# Designing an antibody Fv against KhpA

The target is the bacterial RNA-binding protein KhpA: MVTMEEELIAYIARALVDRPGEVTVTKSPGEGLEILQLRVASEDVGKVIGKHGRIARALRTLLSASAHASQTRYALEIID

The starting Fv, with heavy (HC) and light (LC) chains each numbered sequentially: VH: EVQLEQSGAELMKPGASVKISCKATGYTRPHYTIEWIKQRPGHSLEWIGEIAIGYGSTYYNEKVKGKVTFTADASSNTAYMQLSSLTSEDSAVYYCARRHSPFIYWGQGTTLTVSS VL: DIELTQSPATLSVTPGDSVSLSCRASQSVEVILHWYQQKSHESPRLLIKYFSVLLSGIPSRFSGSGSGTDFTLSINSVETEDFGVYFCQQSLDQPFTFGGGTKLDIK

A model of the two together, with the target as the first chain:
């Protein structure tokens, strides 16, 4: 089961990286909080974090806005 | 299991430079990020910045710009932090850590003492 | 930079007491707040990630709550191995920042 939030993060990450085929998003179970784990090719990690963390911040903001209606809280963890 | 081993304690004079190492062992990927954190005695932890091993790209906290230089040797899985123009304010324990955030794997720390 | 203010600075308790440690952010960090424990002469140890998620191997007497700007680390029935300094840390924005710490002393 792939949620809209997983698809959203994966879609954006694939647009940002050099190796989109290596992008995966998985959920880690949590109580009252879902952690989305974004994996990219290790050489692409900097592209999803961005200078001063600005890309990661934007991804987290979009995730939060998208999840508002679902009443589920999400956190984004970028796995290197 | 990933382990981070840091170089030993350093006693330095003001004005000198020092290079602290952080060697990653265990299962490691060819490209990963090493974070550097400073802790002065009686103070909290301060994030210094990070280096991407394999690519060498670096990011520095603006508060340490000009003081600190990160380098790495990808063939030995070792990251380095050089501090220049040492003063007593640089006396601290310096940690390396792995995982961008939160910081899951930590080195044992390197104590730097700068005294005249 | 996002400032994190921890209170109290020091907390003295008897083993068996339950305690709460506070961390307040200068602006919302949403749910992206982590807790570390540092014992004397040791590296920090991650206890709780994303305000409430305990790391594997952390005793269940530890818990976290809050969101936005106000976060709490709770220890139910403090044990002697729990004394040390506790730090909160945000990773919403770089530079990542830590709170000033709460020292937990055993009476």
């Amino acid at each position: 089961m792939v949620t809209m939030e997983e698809e959203l993060i994966a879609y954006i990450a694939r647009a940002l990286v050099d190796r989109p085929g290596e992008v995966t998003v998985t959920k880690s179970p949590g109580e009252g909080l879902e952690i989305l784990q974004l994996r990219v090719a290790s050489e692409d990690v900097g592209k999803v974090i961005g200078k001063h963390g600005r890309i990661a911040r934007a991804l987290r903001t979009l995730l939060s806005a998208s999840a508002h209606a679902s009443q589920t809280r999400y956190a984004l963890e970028i796995i290197d | 299991e990933v382990q981070l081993e840091q170089s030993g304690a350093e006693l330095m004079k003001p004005g000198a430079s020092v290079k602290i190492s952080c060697k990653a062992t265990g299962y490691t990927r060819p490209h990963y990020t090493i974070e550097w954190i400073k802790q002065r005695p009686g103070h909290s932890l301060e994030w210094i910045g990070e280096i991407a091993i394999g690519y060498g790209s670096t990011y520095y906290n603006e508060k340490v710009k000009g003081k600190v230089t990160f380098t790495a040797d990808a063939s030995s899985n070792t990251a380095y932090m050089q501090l220049s123009s040492l003063t007593s304010e640089d006396s601290a324990v310096y940690y390396c850590a792995r995982r961008h955030s939160p910081f899951i794997y930590w080195g044992q720390g390197t104590t730097l003492t700068v005294s005249s | 930079d996002i400032e994190l203010t921890q209170s109290p600075a020091t907390l003295s308790v008897t083993p068996g007491d339950s305690v709460s440690l506070s961390c307040r952010a200068s602006q919302s960090v949403e749910v992206i707040l982590h807790w570390y424990q540092q014992k004397s002469h040791e590296s920090p140890r991650l206890l709780i990630k994303y305000f409430s998620v305990l790391l594997s191997g952390i005793p269940s007497r530890f818990s976290g709550s809050g969101s936005g700007t106000d976060f709490t680390l709770s220890i139910n029935s403090v044990e002697t191995e729990d004394f040390g300094v506790y730090f909160c840390q945000q990773s919403l924005d770089q530079p990542f920042t830590f709170g000033g710490g709460t020292k937990l002393d055993i009476k």

All structures and binding effects here come from computation, not experiment.

## Around target Arg57 and Asp80

Problem: LC Glu30 grazes target Ser64, and LC Leu92 rests against target Arg57. Does changing Glu30 to Asp and Leu92 to Glu weaken binding?

Solution: No, predicted binding strengthens, and this becomes the working design. Both new residues only brush those partners, while LC Tyr50 gains a hydrogen bond to the target's Leu76 backbone. An acid may suit Arg57's surroundings, but neither change is tested alone.

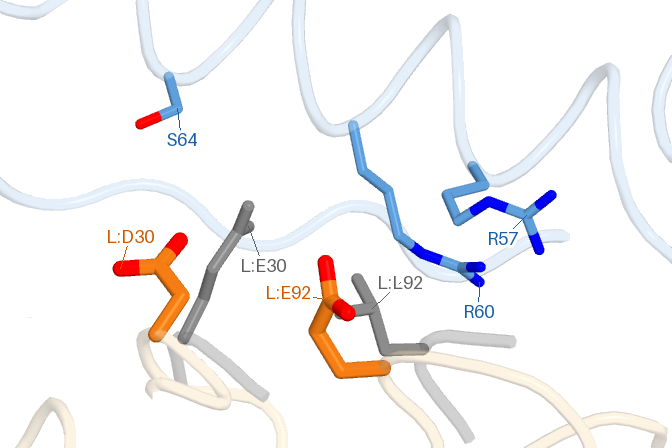
LC Leu92 to Glu and Glu30 to Asp (old gray, new orange) beside target Arg57, Arg60 and Ser64 (blue). Dashes in these pictures mark polar contacts in a single prediction; the text follows the consensus of the predictions, so the two can differ.

Problem: HC Arg29 hydrogen-bonds to the target backbone at Val40 and Ile79 and touches Ser42 and Asp80. HC Arg99 salt-bridges target Glu77 and Asp80. Would changing both to Gly be preferred?

Solution: No, the working design is predicted to bind better. The variant has no reliable pose, plausibly because glycine supplies neither reach nor charge.

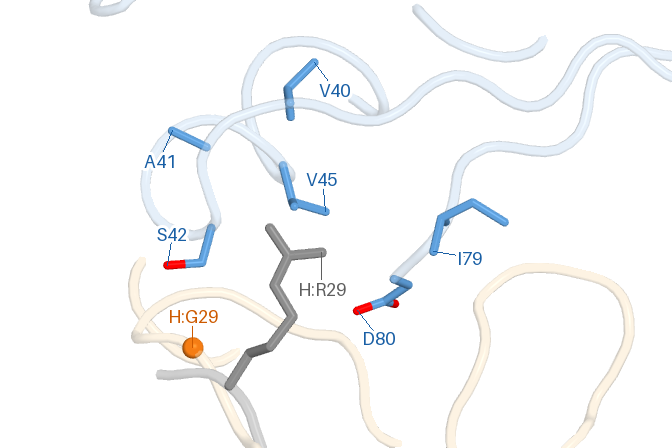
HC Arg29 to Gly near target Val40, Ser42, Ile79 and Asp80.

Problem: HC His100 lies against target Ile49, and HC Pro102 grazes target Glu77. With His100 to Trp and Pro102 to Arg, would binding strengthen?

Solution: No, modelled binding stays about the same, so neither is kept. Trp100 skims target Asp80 and Arg102 target Leu76, so the added bulk apparently finds little use.

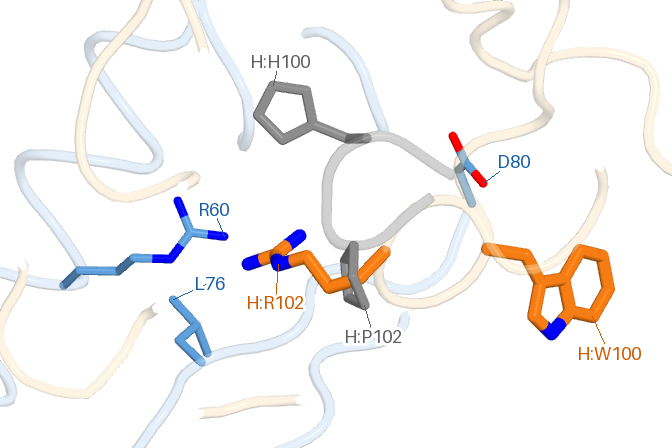
HC His100 to Trp and Pro102 to Arg near target Leu76 and Asp80, with the old binder overlaid on the new pose.

## Along the target's strands and loops

Problem: LC Val53 contacts target Ile35, and LC Asp93 salt-bridges target Arg57. Does changing Val53 to Asn and Asp93 to Tyr weaken binding?

Solution: Yes, in the prediction it does. No dependable pose emerges; losing a nonpolar contact, a charge pair or both could be responsible.

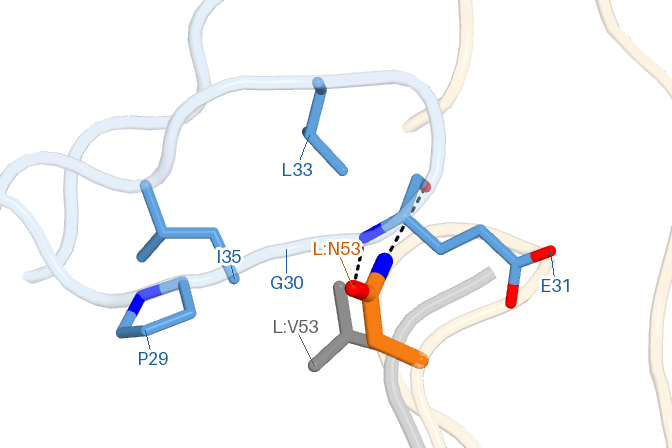
LC Val53 to Asn near target Leu33 and Ile35.

Problem: HC Tyr59 touches target His52. LC Tyr50 covers target Ile35, Ala75 and Glu77 and bonds to the Leu76 backbone. Would Tyr59 to Arg with Tyr50 to Glu be preferred?

Solution: No, computed binding is far worse, with no trustworthy pose. Glu50 would put an acid beside target Glu77, a likely penalty, though Arg59 may contribute.

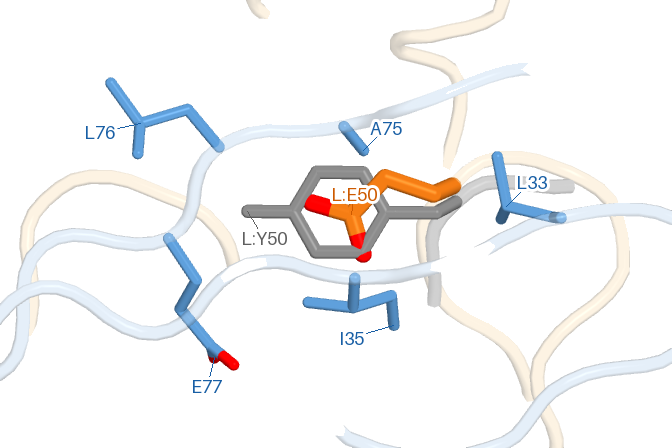
LC Tyr50 to Glu, overlaid on the earlier pose, near target Ile35, Ala75 and Glu77.

Problem: HC Tyr32 and Thr33 lightly touch target Asp80. With Tyr32 to Leu and Thr33 to Val, would binding strengthen?

Solution: No, it is expected to weaken instead. The pose becomes uncertain, which such faint contacts do not explain.

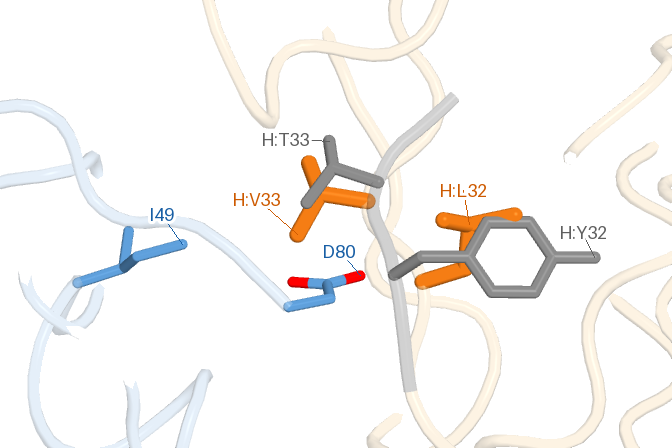
HC Tyr32 to Leu and Thr33 to Val near target Ile49 and Asp80.

## Target Arg60, Ser42 and the surrounding surface

Problem: HC Tyr55 sits against target Gly46, and LC Ile32 just reaches target Arg60. Does changing Tyr55 to Ser and Ile32 to Glu weaken binding?

Solution: No, predicted binding strengthens greatly, and both join the working design. Ser55 has no stable contact, but Glu32 salt-bridges Arg60, and HC Arg98 gains a bridge to target Asp80. These charge pairs probably help, though removing Tyr55 may too.

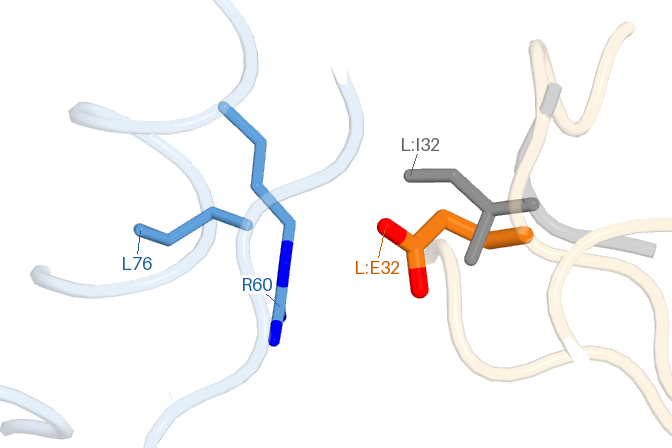
LC Ile32 to Glu near target Arg60 and Leu76.

Problem: HC His31 contacts target Ser42 and Glu43, with a backbone hydrogen bond to Ser42. LC Gln94 touches target His52. Would His31 to Tyr with Gln94 to His be preferred?

Solution: No, the working design has better computed binding. Those contacts persist, and His94 adds a hydrogen bond to the His52 backbone, so the contacts leave the decline unexplained.

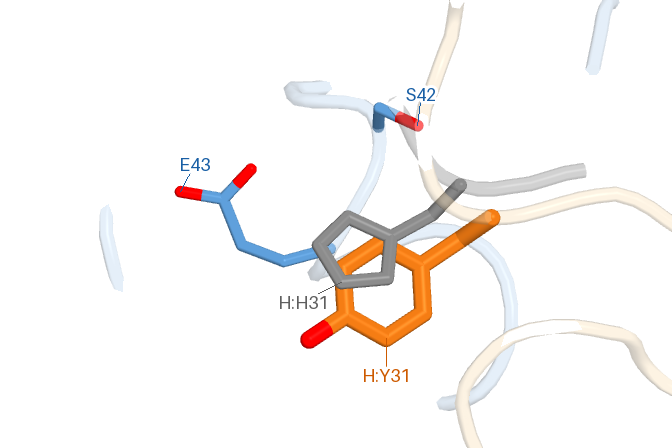
HC His31 to Tyr beside target Ser42 and Glu43.

Problem: LC Tyr50 spans target Ile35, Ala75 and Glu77, while LC Asp93 pairs with target Arg57. With Tyr50 to Lys and Asp93 to Gln, would binding strengthen?

Solution: No, modelled binding weakens sharply. Lys50 retains Ile35 and Ala75 and bonds to the target's Leu76 backbone, but leaves Glu77; Gln93 hardly reaches Arg57. The lost ring and salt bridge are both plausible causes.

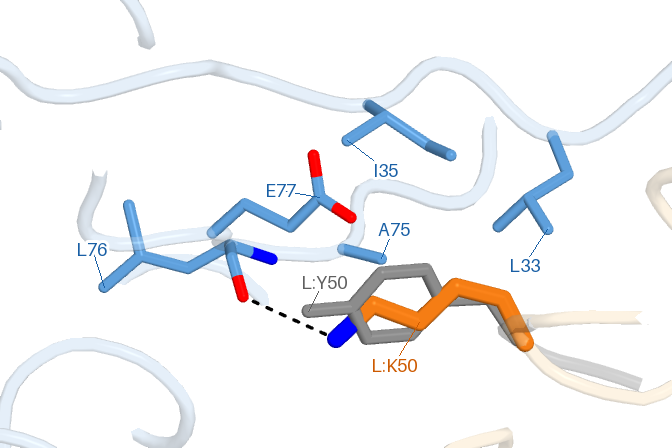
LC Tyr50 to Lys near target Ile35, Ala75, Leu76 and Glu77.

Problem: LC Asp30 skims target Ser64 and Arg73, and LC Glu32 bridges to target Arg60. Does changing Asp30 to Asn and Glu32 to Leu weaken binding?

Solution: Yes, predicted binding falls greatly. Asn30 keeps its faint contacts, Leu32 only grazes Arg60, and LC Phe51 leaves target Leu33. The missing salt bridge is the likeliest cause.

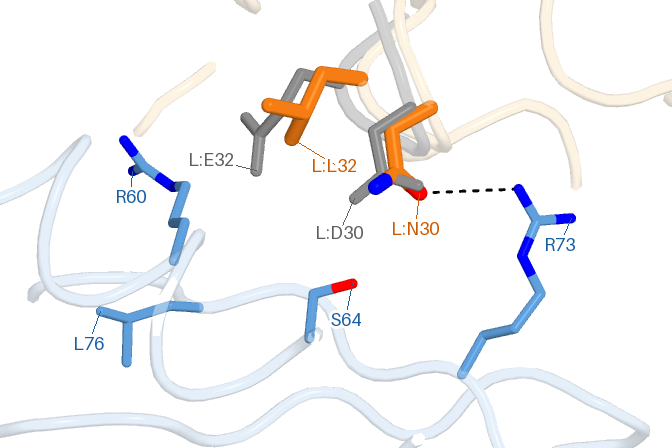
LC Glu32 to Leu and Asp30 to Asn near target Arg60, Ser64 and Arg73.

## The target's C-terminal end and neighboring sites

Problem: HC Arg99 salt-bridges target Glu77 and touches Asp80; LC Asp93 pairs with target Arg57. Would Arg99 to His with Asp93 to Leu be preferred?

Solution: No, the working design is predicted to bind far better. His99 touches target Ile79 and bonds to the Ile78 backbone, while Leu93 brushes Arg57. These contacts apparently cannot replace the salt bridges.

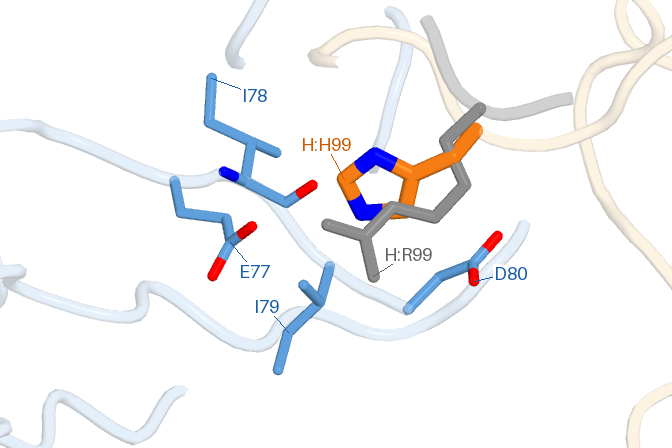
HC Arg99 to His beside target Glu77 through Asp80.

Problem: HC Arg29 bonds to the target's Val40 and Ile79 backbone and touches Ser42. LC Phe51 lies against target Leu33 and Arg73. With Arg29 to Lys and Phe51 to Tyr, would binding strengthen?

Solution: No, computed binding is about level, and neither is kept. Lys29 retains only Ser42, while Tyr51 adds a hydrogen bond to Arg73. Loss and gain may cancel, or both may be small.

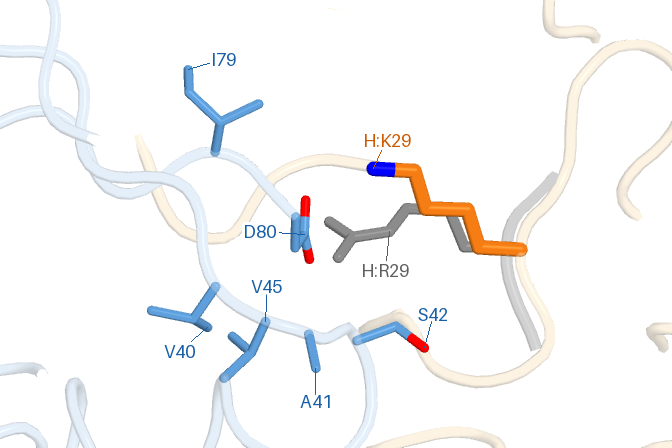
HC Arg29 to Lys near target Val40, Ser42 and Ile79.

Problem: HC His31 meets target Ser42 and Glu43, and LC Glu32 pairs with target Arg60. Does changing His31 to Asn and Glu32 to Lys weaken binding?

Solution: Yes, the predicted loss is large, and no reliable pose remains. Lys32 probably repels Arg60, although Asn31 may also cost something.

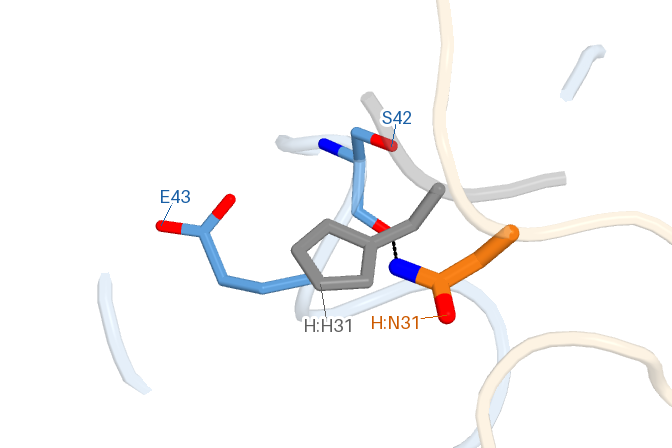
HC His31 to Asn beside target Ser42 and Glu43.

Problem: HC Thr33 makes a backbone hydrogen bond to target Asp80, and LC Glu92 now salt-bridges target Arg57. Would Thr33 to Asp with Glu92 to Leu be preferred?

Solution: No, modelled binding is worse. Asp33 keeps the bond but may repel Asp80. Leu92 touches Arg57 without a charge pair, and LC Asp93 stops packing against that arginine, which could also hurt.

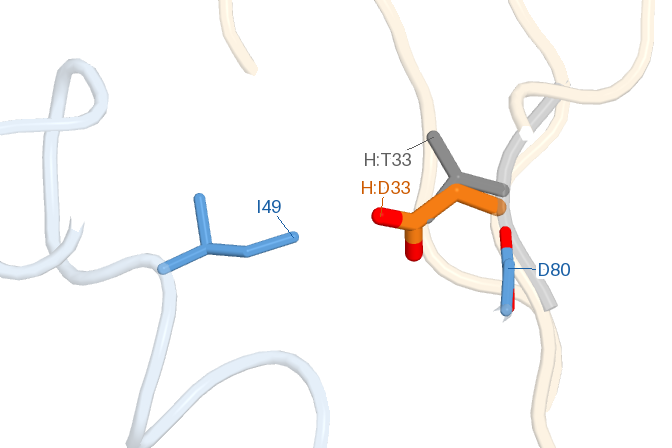
HC Thr33 to Asp near target Ile49 and Asp80.

Problem: HC Ala52 has no consistent target contact, and HC Tyr59 rests on target His52. With Ala52 to Glu and Tyr59 to Thr, would binding strengthen?

Solution: Yes, it is predicted to, and both are kept. HC Glu52 only brushes target Ser42, and Thr59 grazes target His52, so the contacts offer no clear reason.

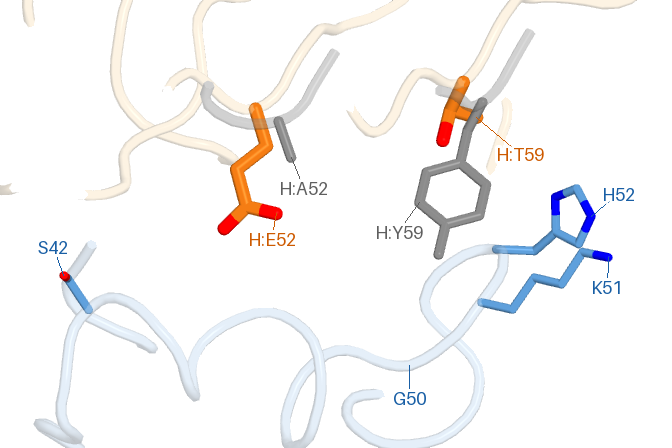
HC Tyr59 to Thr and Ala52 to Glu near target Ser42 and His52.

## The whole interface

The best design carries HC Glu52, Ser55 and Thr59 with LC Asp30, Glu32 and Glu92. Its interface is confidently modelled, and its predicted binding is far better than the starting design's.

Its sequence: VH: EVQLEQSGAELMKPGASVKISCKATGYTRPHYTIEWIKQRPGHSLEWIGEIEIGSGSTTYNEKVKGKVTFTADASSNTAYMQLSSLTSEDSAVYYCARRHSPFIYWGQGTTLTVSS VL: DIELTQSPATLSVTPGDSVSLSCRASQSVDVELHWYQQKSHESPRLLIKYFSVLLSGIPSRFSGSGSGTDFTLSINSVETEDFGVYFCQQSEDQPFTFGGGTKLDIK

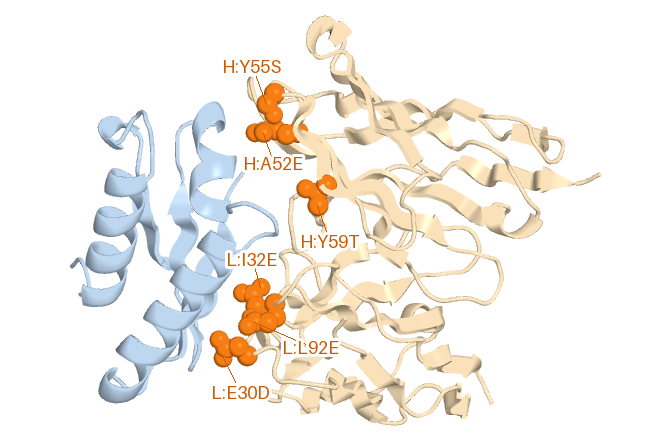
The final complex, with target pale blue, binder pale orange and changed side chains as orange spheres.

The predictions favor matching charges: acids at LC 32 for target Arg60 and at LC 92 and 93 for target Arg57, with basic HC Arg99 and LC Lys49 facing target Glu77 and HC Arg98 facing target Asp80.

They also favor aromatic LC 50 and 51, alongside LC Val31 and Val53, over the target's nonpolar Leu33, Ile35 and Ala75. HC Arg29, His31 and Thr33 supply hydrogen bonds around target Ser42 and Asp80, though Lys appears tolerated at HC 29.

Because changes come in pairs, individual roles remain inferences. The predictions argue against neutralizing or reversing the paired charges, putting a charge at LC 50, or assuming that extra bulk or hydrogen bonds will help.